# Design review: an antibody Fv against a CsoR family regulator

The target is a CsoR family transcriptional regulator from Selenomonadaceae.

Target sequence: MPREIQGTAHEHVMPDGTVVSHSHGHTHSHAQTEQVLRRIANVIGHMHGISNMVKEGRDCSDVLIQLSAVNASLRKLKVMILKDHVEHCVVDAIREGDTRTINKLNDALDKMME

Starting Fv, numbered sequentially along each chain: VH: EVKLVESGGGLVKPGGSLKLSCAASGFTDDDGPMSWVRQTADKRLEWVASILAGGLTYYSGSVKGRFTISRDIARNILYLQMSSLRSEDTAMYYCARPNLDDTPTYYWGQGTLVTVSA VL: DVVVTQTPLSLPVSLGDQASISCRSSQSVDPDLPPNLLEWYLQKPGQSPKLLIYKVSNRASGVPDRFSGSGSGTDFTLKISRVEAEDLGVYYCFQDYFYRLTFGGGTKLEIK

Predicted structure:
Amino acid sequence: MPREIQGTAHEHVMPDGTVVSHSHGHTHSHAQTEQVLRRIANVIGHMHGISNMVKEGRDCSDVLIQLSAVNASLRKLKVMILKDHVEHCVVDAIREGDTRTINKLNDALDKMME
Amino acid sequence: EVKLVESGGGLVKPGGSLKLSCAASGFTDDDGPMSWVRQTADKRLEWVASILAGGLTYYSGSVKGRFTISRDIARNILYLQMSSLRSEDTAMYYCARPNLDDTPTYYWGQGTLVTVSA
Amino acid sequence: DVVVTQTPLSLPVSLGDQASISCRSSQSVDPDLPPNLLEWYLQKPGQSPKLLIYKVSNRASGVPDRFSGSGSGTDFTLKISRVEAEDLGVYYCFQDYFYRLTFGGGTKLEIK
Repeated sequence: MPREIQGTAHEHVMPDGTVVSHSHGHTHSHAQTEQVLRRIANVIGHMHGISNMVKEGRDCSDVLIQLSAVNASLRKLKVMILKDHVEHCVVDAIREGDTRTINKLNDALDKMME
Repeated sequence: EVKLVESGGGLVKPGGSLKLSCAASGFTDDDGPMSWVRQTADKRLEWVASILAGGLTYYSGSVKGRFTISRDIARNILYLQMSSLRSEDTAMYYCARPNLDDTPTYYWGQGTLVTVSA
Repeated sequence: DVVVTQTPLSLPVSLGDQASISCRSSQSVDPDLPPNLLEWYLQKPGQSPKLLIYKVSNRASGVPDRFSGSGSGTDFTLKISRVEAEDLGVYYCFQDYFYRLTFGGGTKLEIK
């Protein structure tokens, strides 16, 4: 399904004959909207639990442990969003025929395979 | 492949104890939320308990004070320690884990049967 | 605790009939506010529950378009426009309220 929330989706025929449906713009990092929203949901649910712990008078150290777990979940979410953004920037560069970006990607892949 | 496999069910007398296990594999997030859900003979589904990252736990009112949910993150095993068992605890016990990335929204195991009978 | 009330508990139908199942929750459900997992499941004999509808109205992969979910707030409905033999079984509505999971009592869809 096209991602009209994040931008305008187009079908594009690549020079090799393949057909690509693609949204334009950096808001593409949110084309994974359902996945990001579910991970945000996990954080909100955890914070709701922490709020209840505070209301119940739970020990301060227990609350801090839970807050640290939420911080870890947020770091994972940030990494996921960043990786998606980087991936979409690379796809956009390839779709537009920027051989310098493709060569840099190939160089990085070669180094990872060493 | 994502897989949840429950074990530890059996026949136990009222007032007895039993510990259930759920082995999880194929997950990349080893500290994600997990839950126990049970199904009684009349096919009613009842949530039992949940555990979140960092060890935060929730219990249904029907089991609070009698059951303890826990896990071994390194071995990726979820536990349910059941104590003071009653006949109404007789059920098929499933473990469940949310899928934060896609559908299905929850993964379920095949269940383990607990029978509480004199 | 959240209470989810499902009606009817038994729904006898003829093949080709429309079926409608209602679900009411004591806790308001916002399909756009995570973690809001108002869902519908079908369980066939000897199987685990299988997801039909998630986020109130979204069909899971492989679910025919004769299944539709609707509702908001505390009141939700599952409709089957033309019941087929493969649709028989027990239907559950399900609410995940911040990892406190609640199921409706189930609706047995069966042939008259």

All structures and binding effects here are computed rather than measured, and may be mistaken.

## 1. Light-chain Y99G

Light-chain Y99G leaves the Fv a weaker predicted binder. In the parent, this CDR-L3 tyrosine hydrogen-bonds to target N42 and rests against it. The mutant cannot be placed reliably, but glycine has no side chain to do either job, which probably explains the loss.

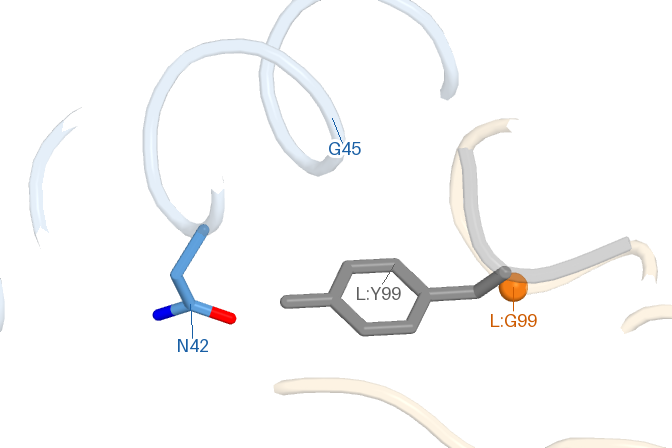
Light-chain Y99G on the parent's pose, with the old side chain gray, the new one orange, and target N42 and G45 blue. Dashes in these pictures mark polar contacts in a single prediction; the discussion ignores those that don't recur across predictions.

## 2. Heavy-chain N99L

The heavy-chain N99L mutant is predicted to bind about as tightly as the parent. Either residue at this CDR-H3 position only grazes target R38. Light-chain Y99 gains packing on target G45, while heavy-chain D29 loses its salt bridge to target K76 and heavy-chain D101 releases target Q35. These changes may offset one another.

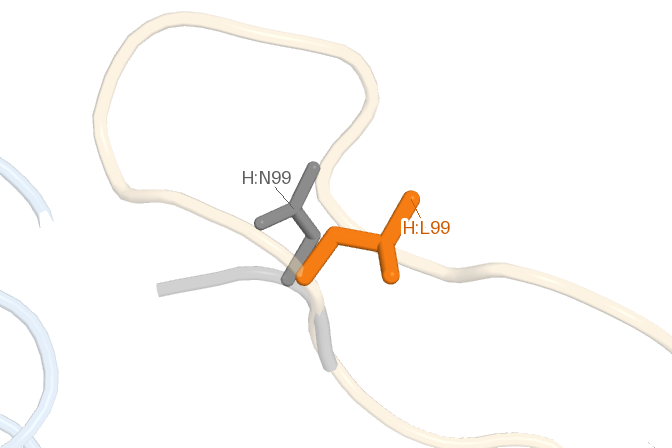
Heavy-chain N99L, with the parent laid onto the mutant's pose.

## 3. Heavy-chain G55A; light-chain P34G, P35F, L38F

Should these swaps be made together, predicted recognition continues unaltered. In light-chain CDR-L1, G34 gives up proline's packing on target A41 and merely brushes R38, while F35 keeps target A41 but loses I44 and G45. Heavy-chain position 55 and light-chain position 38 remain peripheral. The proline contacts appear replaceable, at least in this combination.

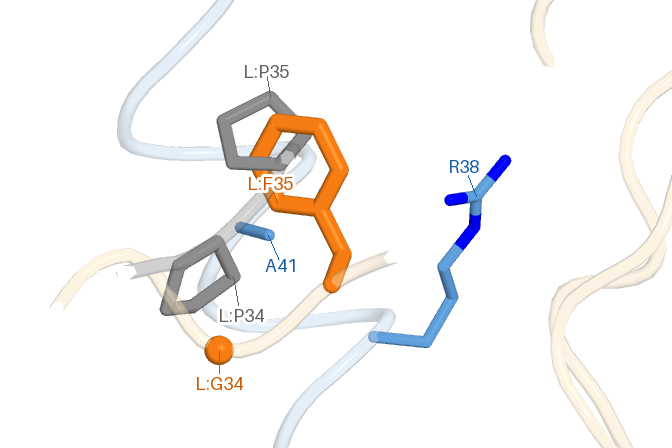
Light-chain P35F and P34G near target R38 and A41, with the parent laid onto the mutant's pose.

## 4. Light-chain P35L

Light-chain P35L leaves an equally good binder in the model. The parent's proline lies against target A41, I44 and G45. The mutant's placement is uncertain, so contacts cannot explain why leucine is tolerated.

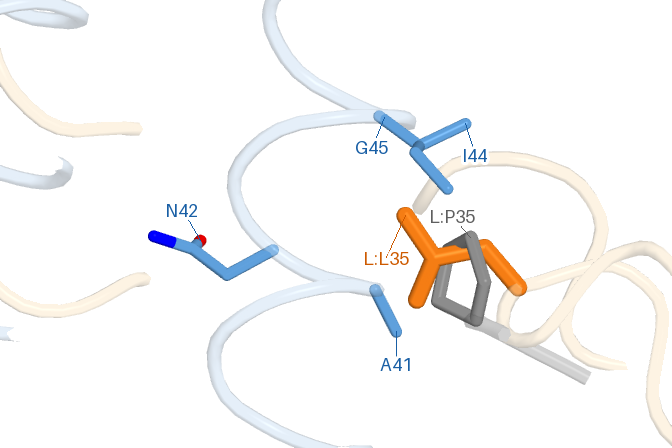
Light-chain P35L beside target A41, I44 and G45.

## 5. Heavy-chain L100I

The heavy-chain L100I mutant is predicted to bind less tightly than the parent. This CDR-H3 leucine sits against target R39 and N42, and no dependable pose emerges with isoleucine. The two match in size, so the position of the branch may matter.

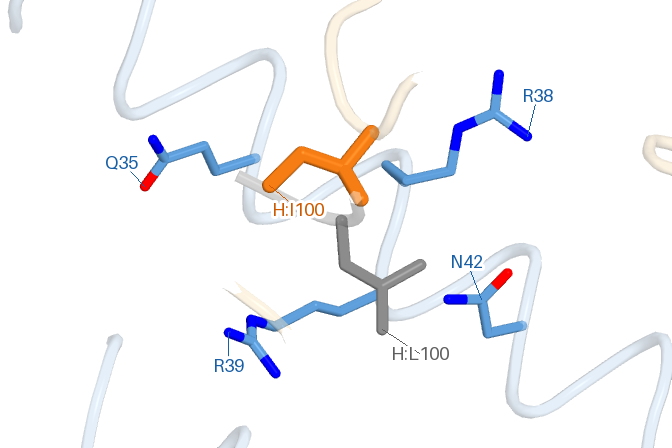
Heavy-chain L100I among target Q35, R38, R39 and N42.

## 6. Heavy-chain D31S, G55Y, L100A, T103N

With these swaps, recognition is expected to deteriorate. D31S removes the charge that pairs with target K76, and L100A trims the side chain that meets target R39 and N42. The other two positions have little contact in the parent. The new pose is unresolved, and no swap can be blamed individually.

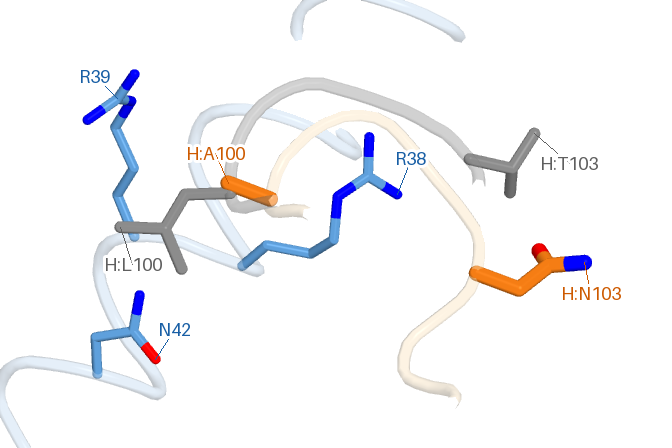
Heavy-chain L100A and T103N near target R38, R39 and N42.

## 7. Light-chain P34Y

Light-chain P34Y makes the Fv a stronger predicted binder, and this mutant becomes the parent. Proline touches target A41, whereas tyrosine holds no consistent contact here. Neighbouring light-chain P35 trades target G45 for L37, and heavy-chain D101 now bonds to target Q35 through backbone. These shifts do not clearly explain the gain.

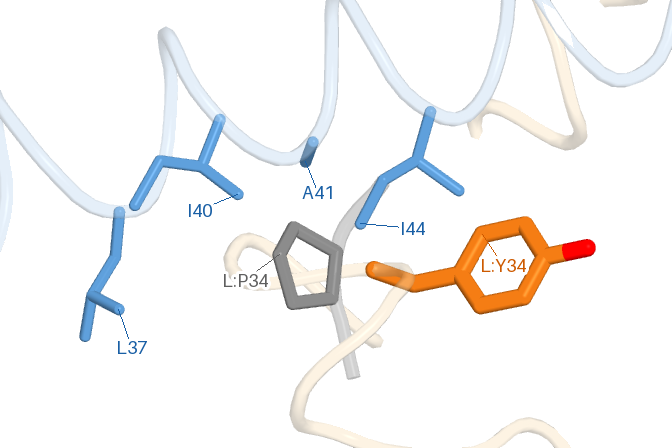
Light-chain P34Y near target L37, I40, A41 and I44.

## 8. Heavy-chain L100V

The heavy-chain L100V mutant binds less tightly than its parent in the prediction. Its pose is uncertain, but valine is shorter than leucine and, like isoleucine, branches next to the backbone. It plausibly fits less well against target R39 and N42.

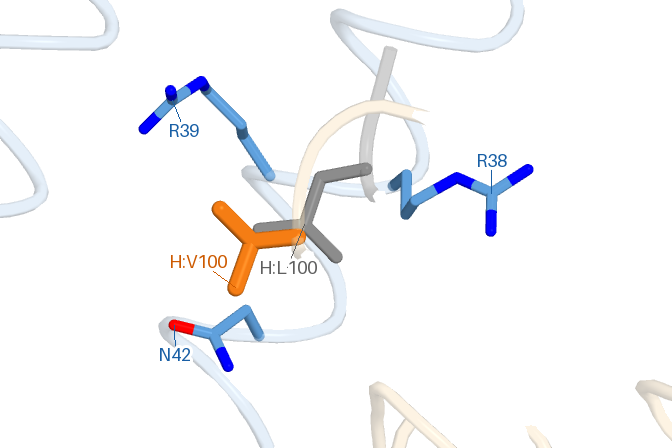
Heavy-chain L100V beside target R38, R39 and N42.

## 9. Heavy-chain G32A, A53P, G55S; light-chain F98Y

Should these swaps be combined, modelled recognition deteriorates. In the parent, heavy-chain A53 makes a backbone hydrogen bond to target H46, and light-chain F98 covers target I44, G45 and H48. Proline could distort that backbone, or tyrosine's hydroxyl could disturb the packing. With four swaps and no trustworthy pose, the cause stays open.

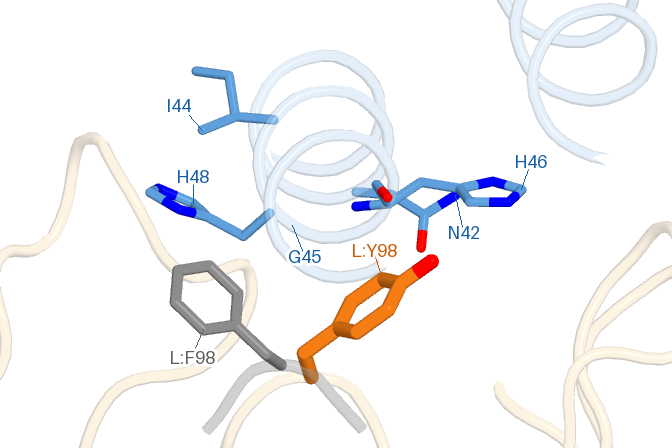
Light-chain F98Y beside target I44, G45 and H48.

## 10. Heavy-chain L100D

Heavy-chain L100D leaves a weaker predicted binder. Aspartate could in principle pair with target R39, but the model settles on no clear arrangement. Leucine's nonpolar fit against target R39 and N42 seems worth more than a complementary charge.

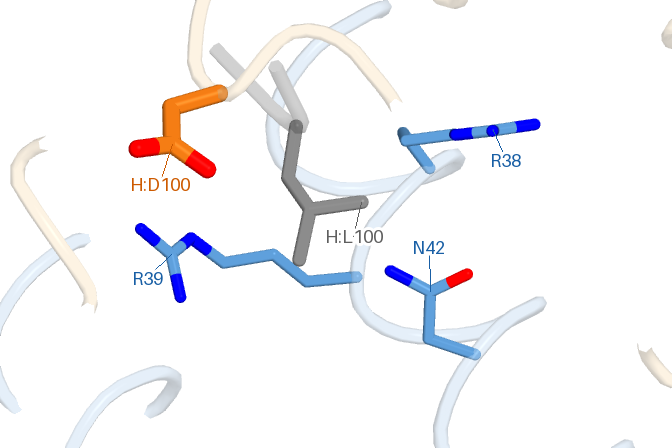
Heavy-chain L100D facing target R38, R39 and N42.

## 11. Heavy-chain G55Y, L100E, D101L; light-chain N36D

This mutant is computed to bind less tightly than the parent. Besides replacing heavy-chain L100, it removes the heavy-chain D101 carboxylate that pairs with target R39 and alters light-chain N36, which leans on target R38. Disruption around R39 is plausible, though the new contacts are unknown and the effects inseparable.

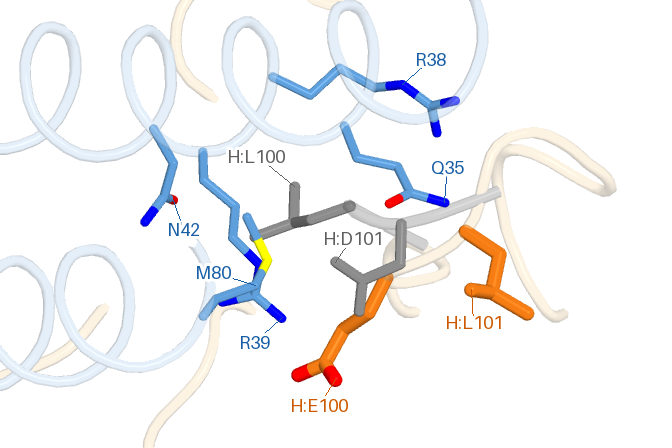
Heavy-chain L100E and D101L on the parent's pose, near target Q35, R38, R39 and N42.

## 12. Heavy-chain A53G

With heavy-chain A53G, recognition is expected to hold steady. The CDR-H2 hydrogen bond to target H46 uses the binder's backbone and survives removal of the methyl group. Light-chain P35 loses its packing on target A41 at no evident cost.

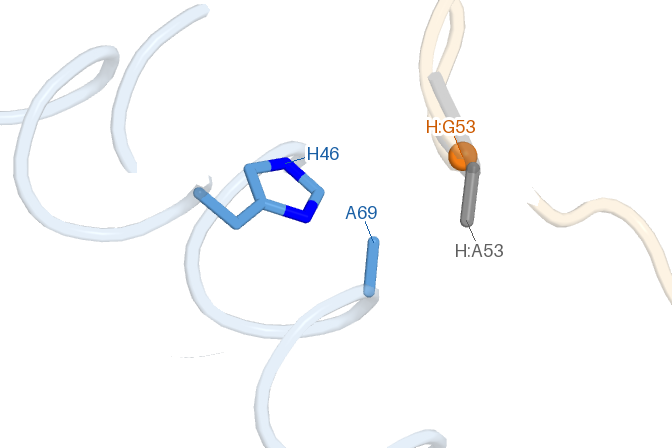
Heavy-chain A53G near target H46 and A69.

## 13. Heavy-chain L56Y

Heavy-chain L56Y leaves the Fv a weaker binder in the model. This CDR-H2 leucine nestles against target G49 and M53, where glycine leaves the helix surface open to close packing. Tyrosine may be too bulky or polar there, although no reliable pose confirms this.

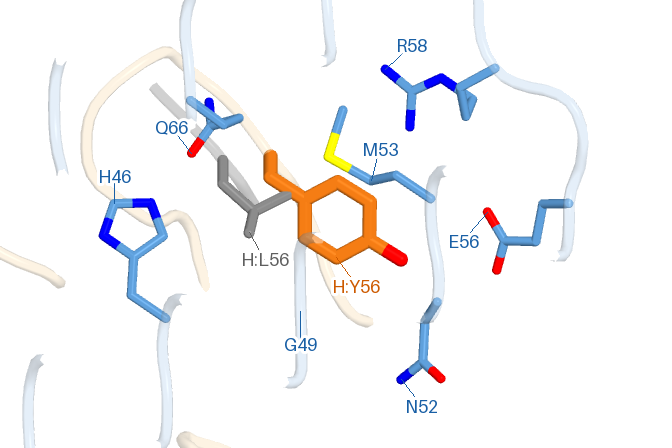
Heavy-chain L56Y near target H46, G49, M53 and Q66.

## 14. Heavy-chain D29S, G55N, L100S; light-chain F98L

This mutant is predicted to bind far less tightly than the parent. It removes an acid paired with target K76, the leucine against target R39 and N42, and the aromatic ring over target I44, G45 and H48. Its placement is unclear, but weakening several patches at once may explain the large drop.

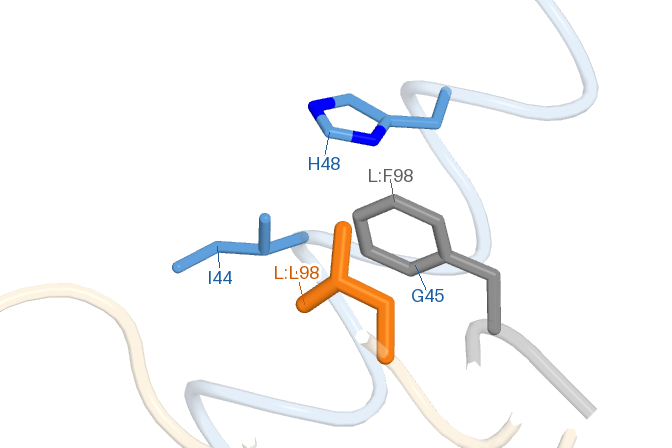
Light-chain F98L beside target I44, G45 and H48.

## 15. Heavy-chain G54S

Should heavy-chain G54S be made, predicted recognition improves greatly, and this mutant becomes the parent. Serine keeps glycine's backbone hydrogen bond to target Q66 and adds side-chain bonds to H46 and Q66. A small hydroxyl bridging these polar residues probably drives the gain.

Elsewhere, heavy-chain D30 takes over from D29 at target K76, heavy-chain D31 pairs with target R39, and heavy-chain P104 meets target R38. Light-chain P35 and Y99 lose some packing.

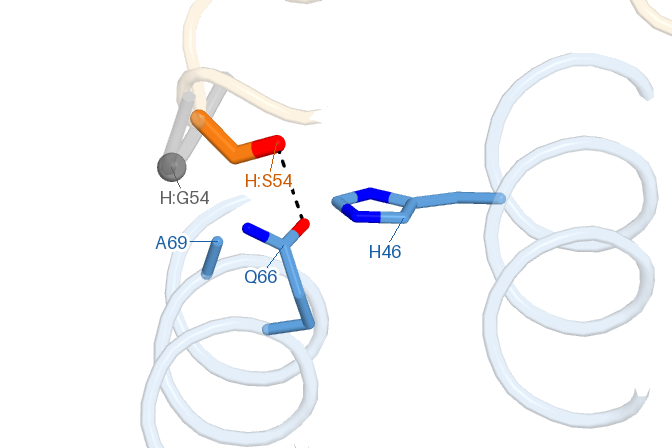
Heavy-chain G54S beside target H46, Q66 and A69.

## 16. Heavy-chain T103G

Heavy-chain T103G leaves an equally good predicted binder and is not kept. Threonine only skims target R38, whereas glycine bonds to it through backbone, as do heavy-chain D101 and P104. However, P104 stops packing on R38 and heavy-chain D31 loses its salt bridge to target K76, perhaps cancelling the benefit.

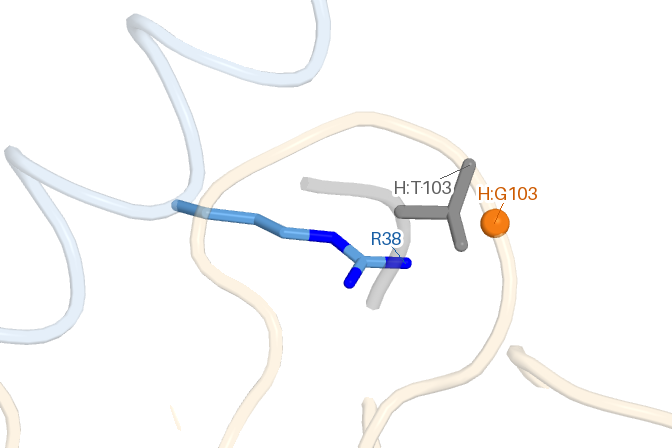
Heavy-chain T103G beside target R38.

## 17. Heavy-chain P98L, N99D, D102G; light-chain Y99H

This mutant is predicted to bind more tightly than the parent, and all its swaps are kept. In heavy-chain CDR-H3, L98 reaches target R38 where proline had no lasting contact, D99 makes none, and G102 moves a backbone hydrogen bond from target R38 to Q35. Light-chain H99 loses tyrosine's bond to the target N42 side chain, but keeps the bond to its backbone and packs against N42 and G45.

Target R38 also gains packing from light-chain L37 and a salt bridge from light-chain D96, while heavy-chain L100 and light-chain F98 release target N42 and G45, respectively. Enclosing R38 may be the advantage, but no single swap can take the credit.

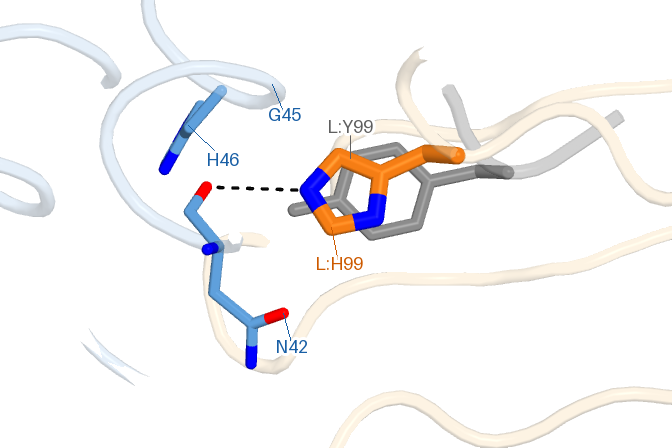
Light-chain Y99H beside target N42, G45 and H46.

## The resulting design

Mutant 17 is the best design, with far better predicted binding than the start. It carries heavy-chain G54S, P98L, N99D and D102G, plus light-chain P34Y and Y99H. Its interface is confidently modelled, with light-chain Y34 now resting on target A41 and I44.

Final Fv: VH: EVKLVESGGGLVKPGGSLKLSCAASGFTDDDGPMSWVRQTADKRLEWVASILASGLTYYSGSVKGRFTISRDIARNILYLQMSSLRSEDTAMYYCARLDLDGTPTYYWGQGTLVTVSA VL: DVVVTQTPLSLPVSLGDQASISCRSSQSVDPDLYPNLLEWYLQKPGQSPKLLIYKVSNRASGVPDRFSGSGSGTDFTLKISRVEAEDLGVYYCFQDYFHRLTFGGGTKLEIK

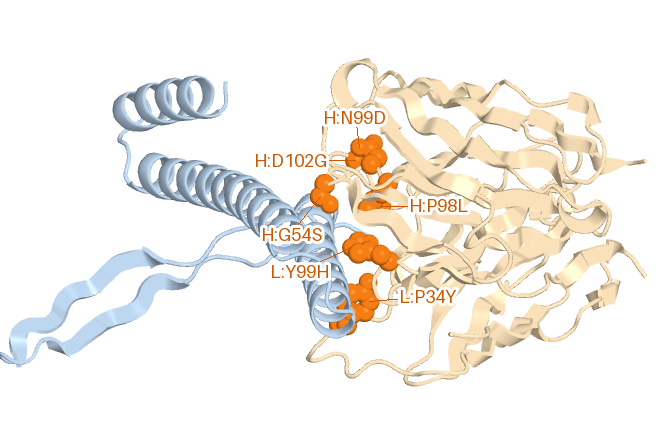
The final complex, with the target pale blue, the binder pale orange and side chains that differ from the start as orange spheres.

## What this target wants

In heavy-chain CDR-H2, the predictions favor a small hydrogen-bonding serine at 54 for target H46 and Q66, the clearest single gain. Nonpolar leucines flank it, with 52 on target H46 and 56 on target G49 and M53.

The target's basic residues appear to suit a mix of acids and nonpolar packing. Heavy-chain D30, D31 and D101 engage target K76 and R39, and light-chain D96 pairs with target R38. Heavy-chain L98 and P104 and light-chain L37 surround R38, while heavy-chain L100 lies on R39. Along the same helix, the favored light chain presents rings at 34, 98 and 99, and K55 for target E34.

The predictions argue against isoleucine, valine or aspartate at heavy-chain 100, and every combination replacing that leucine also fares worse. They likewise disfavor tyrosine at heavy-chain 56 and glycine at light-chain 99. Heavy-chain A53G, N99L and T103G and light-chain P35L are tolerated but bring no predicted benefit.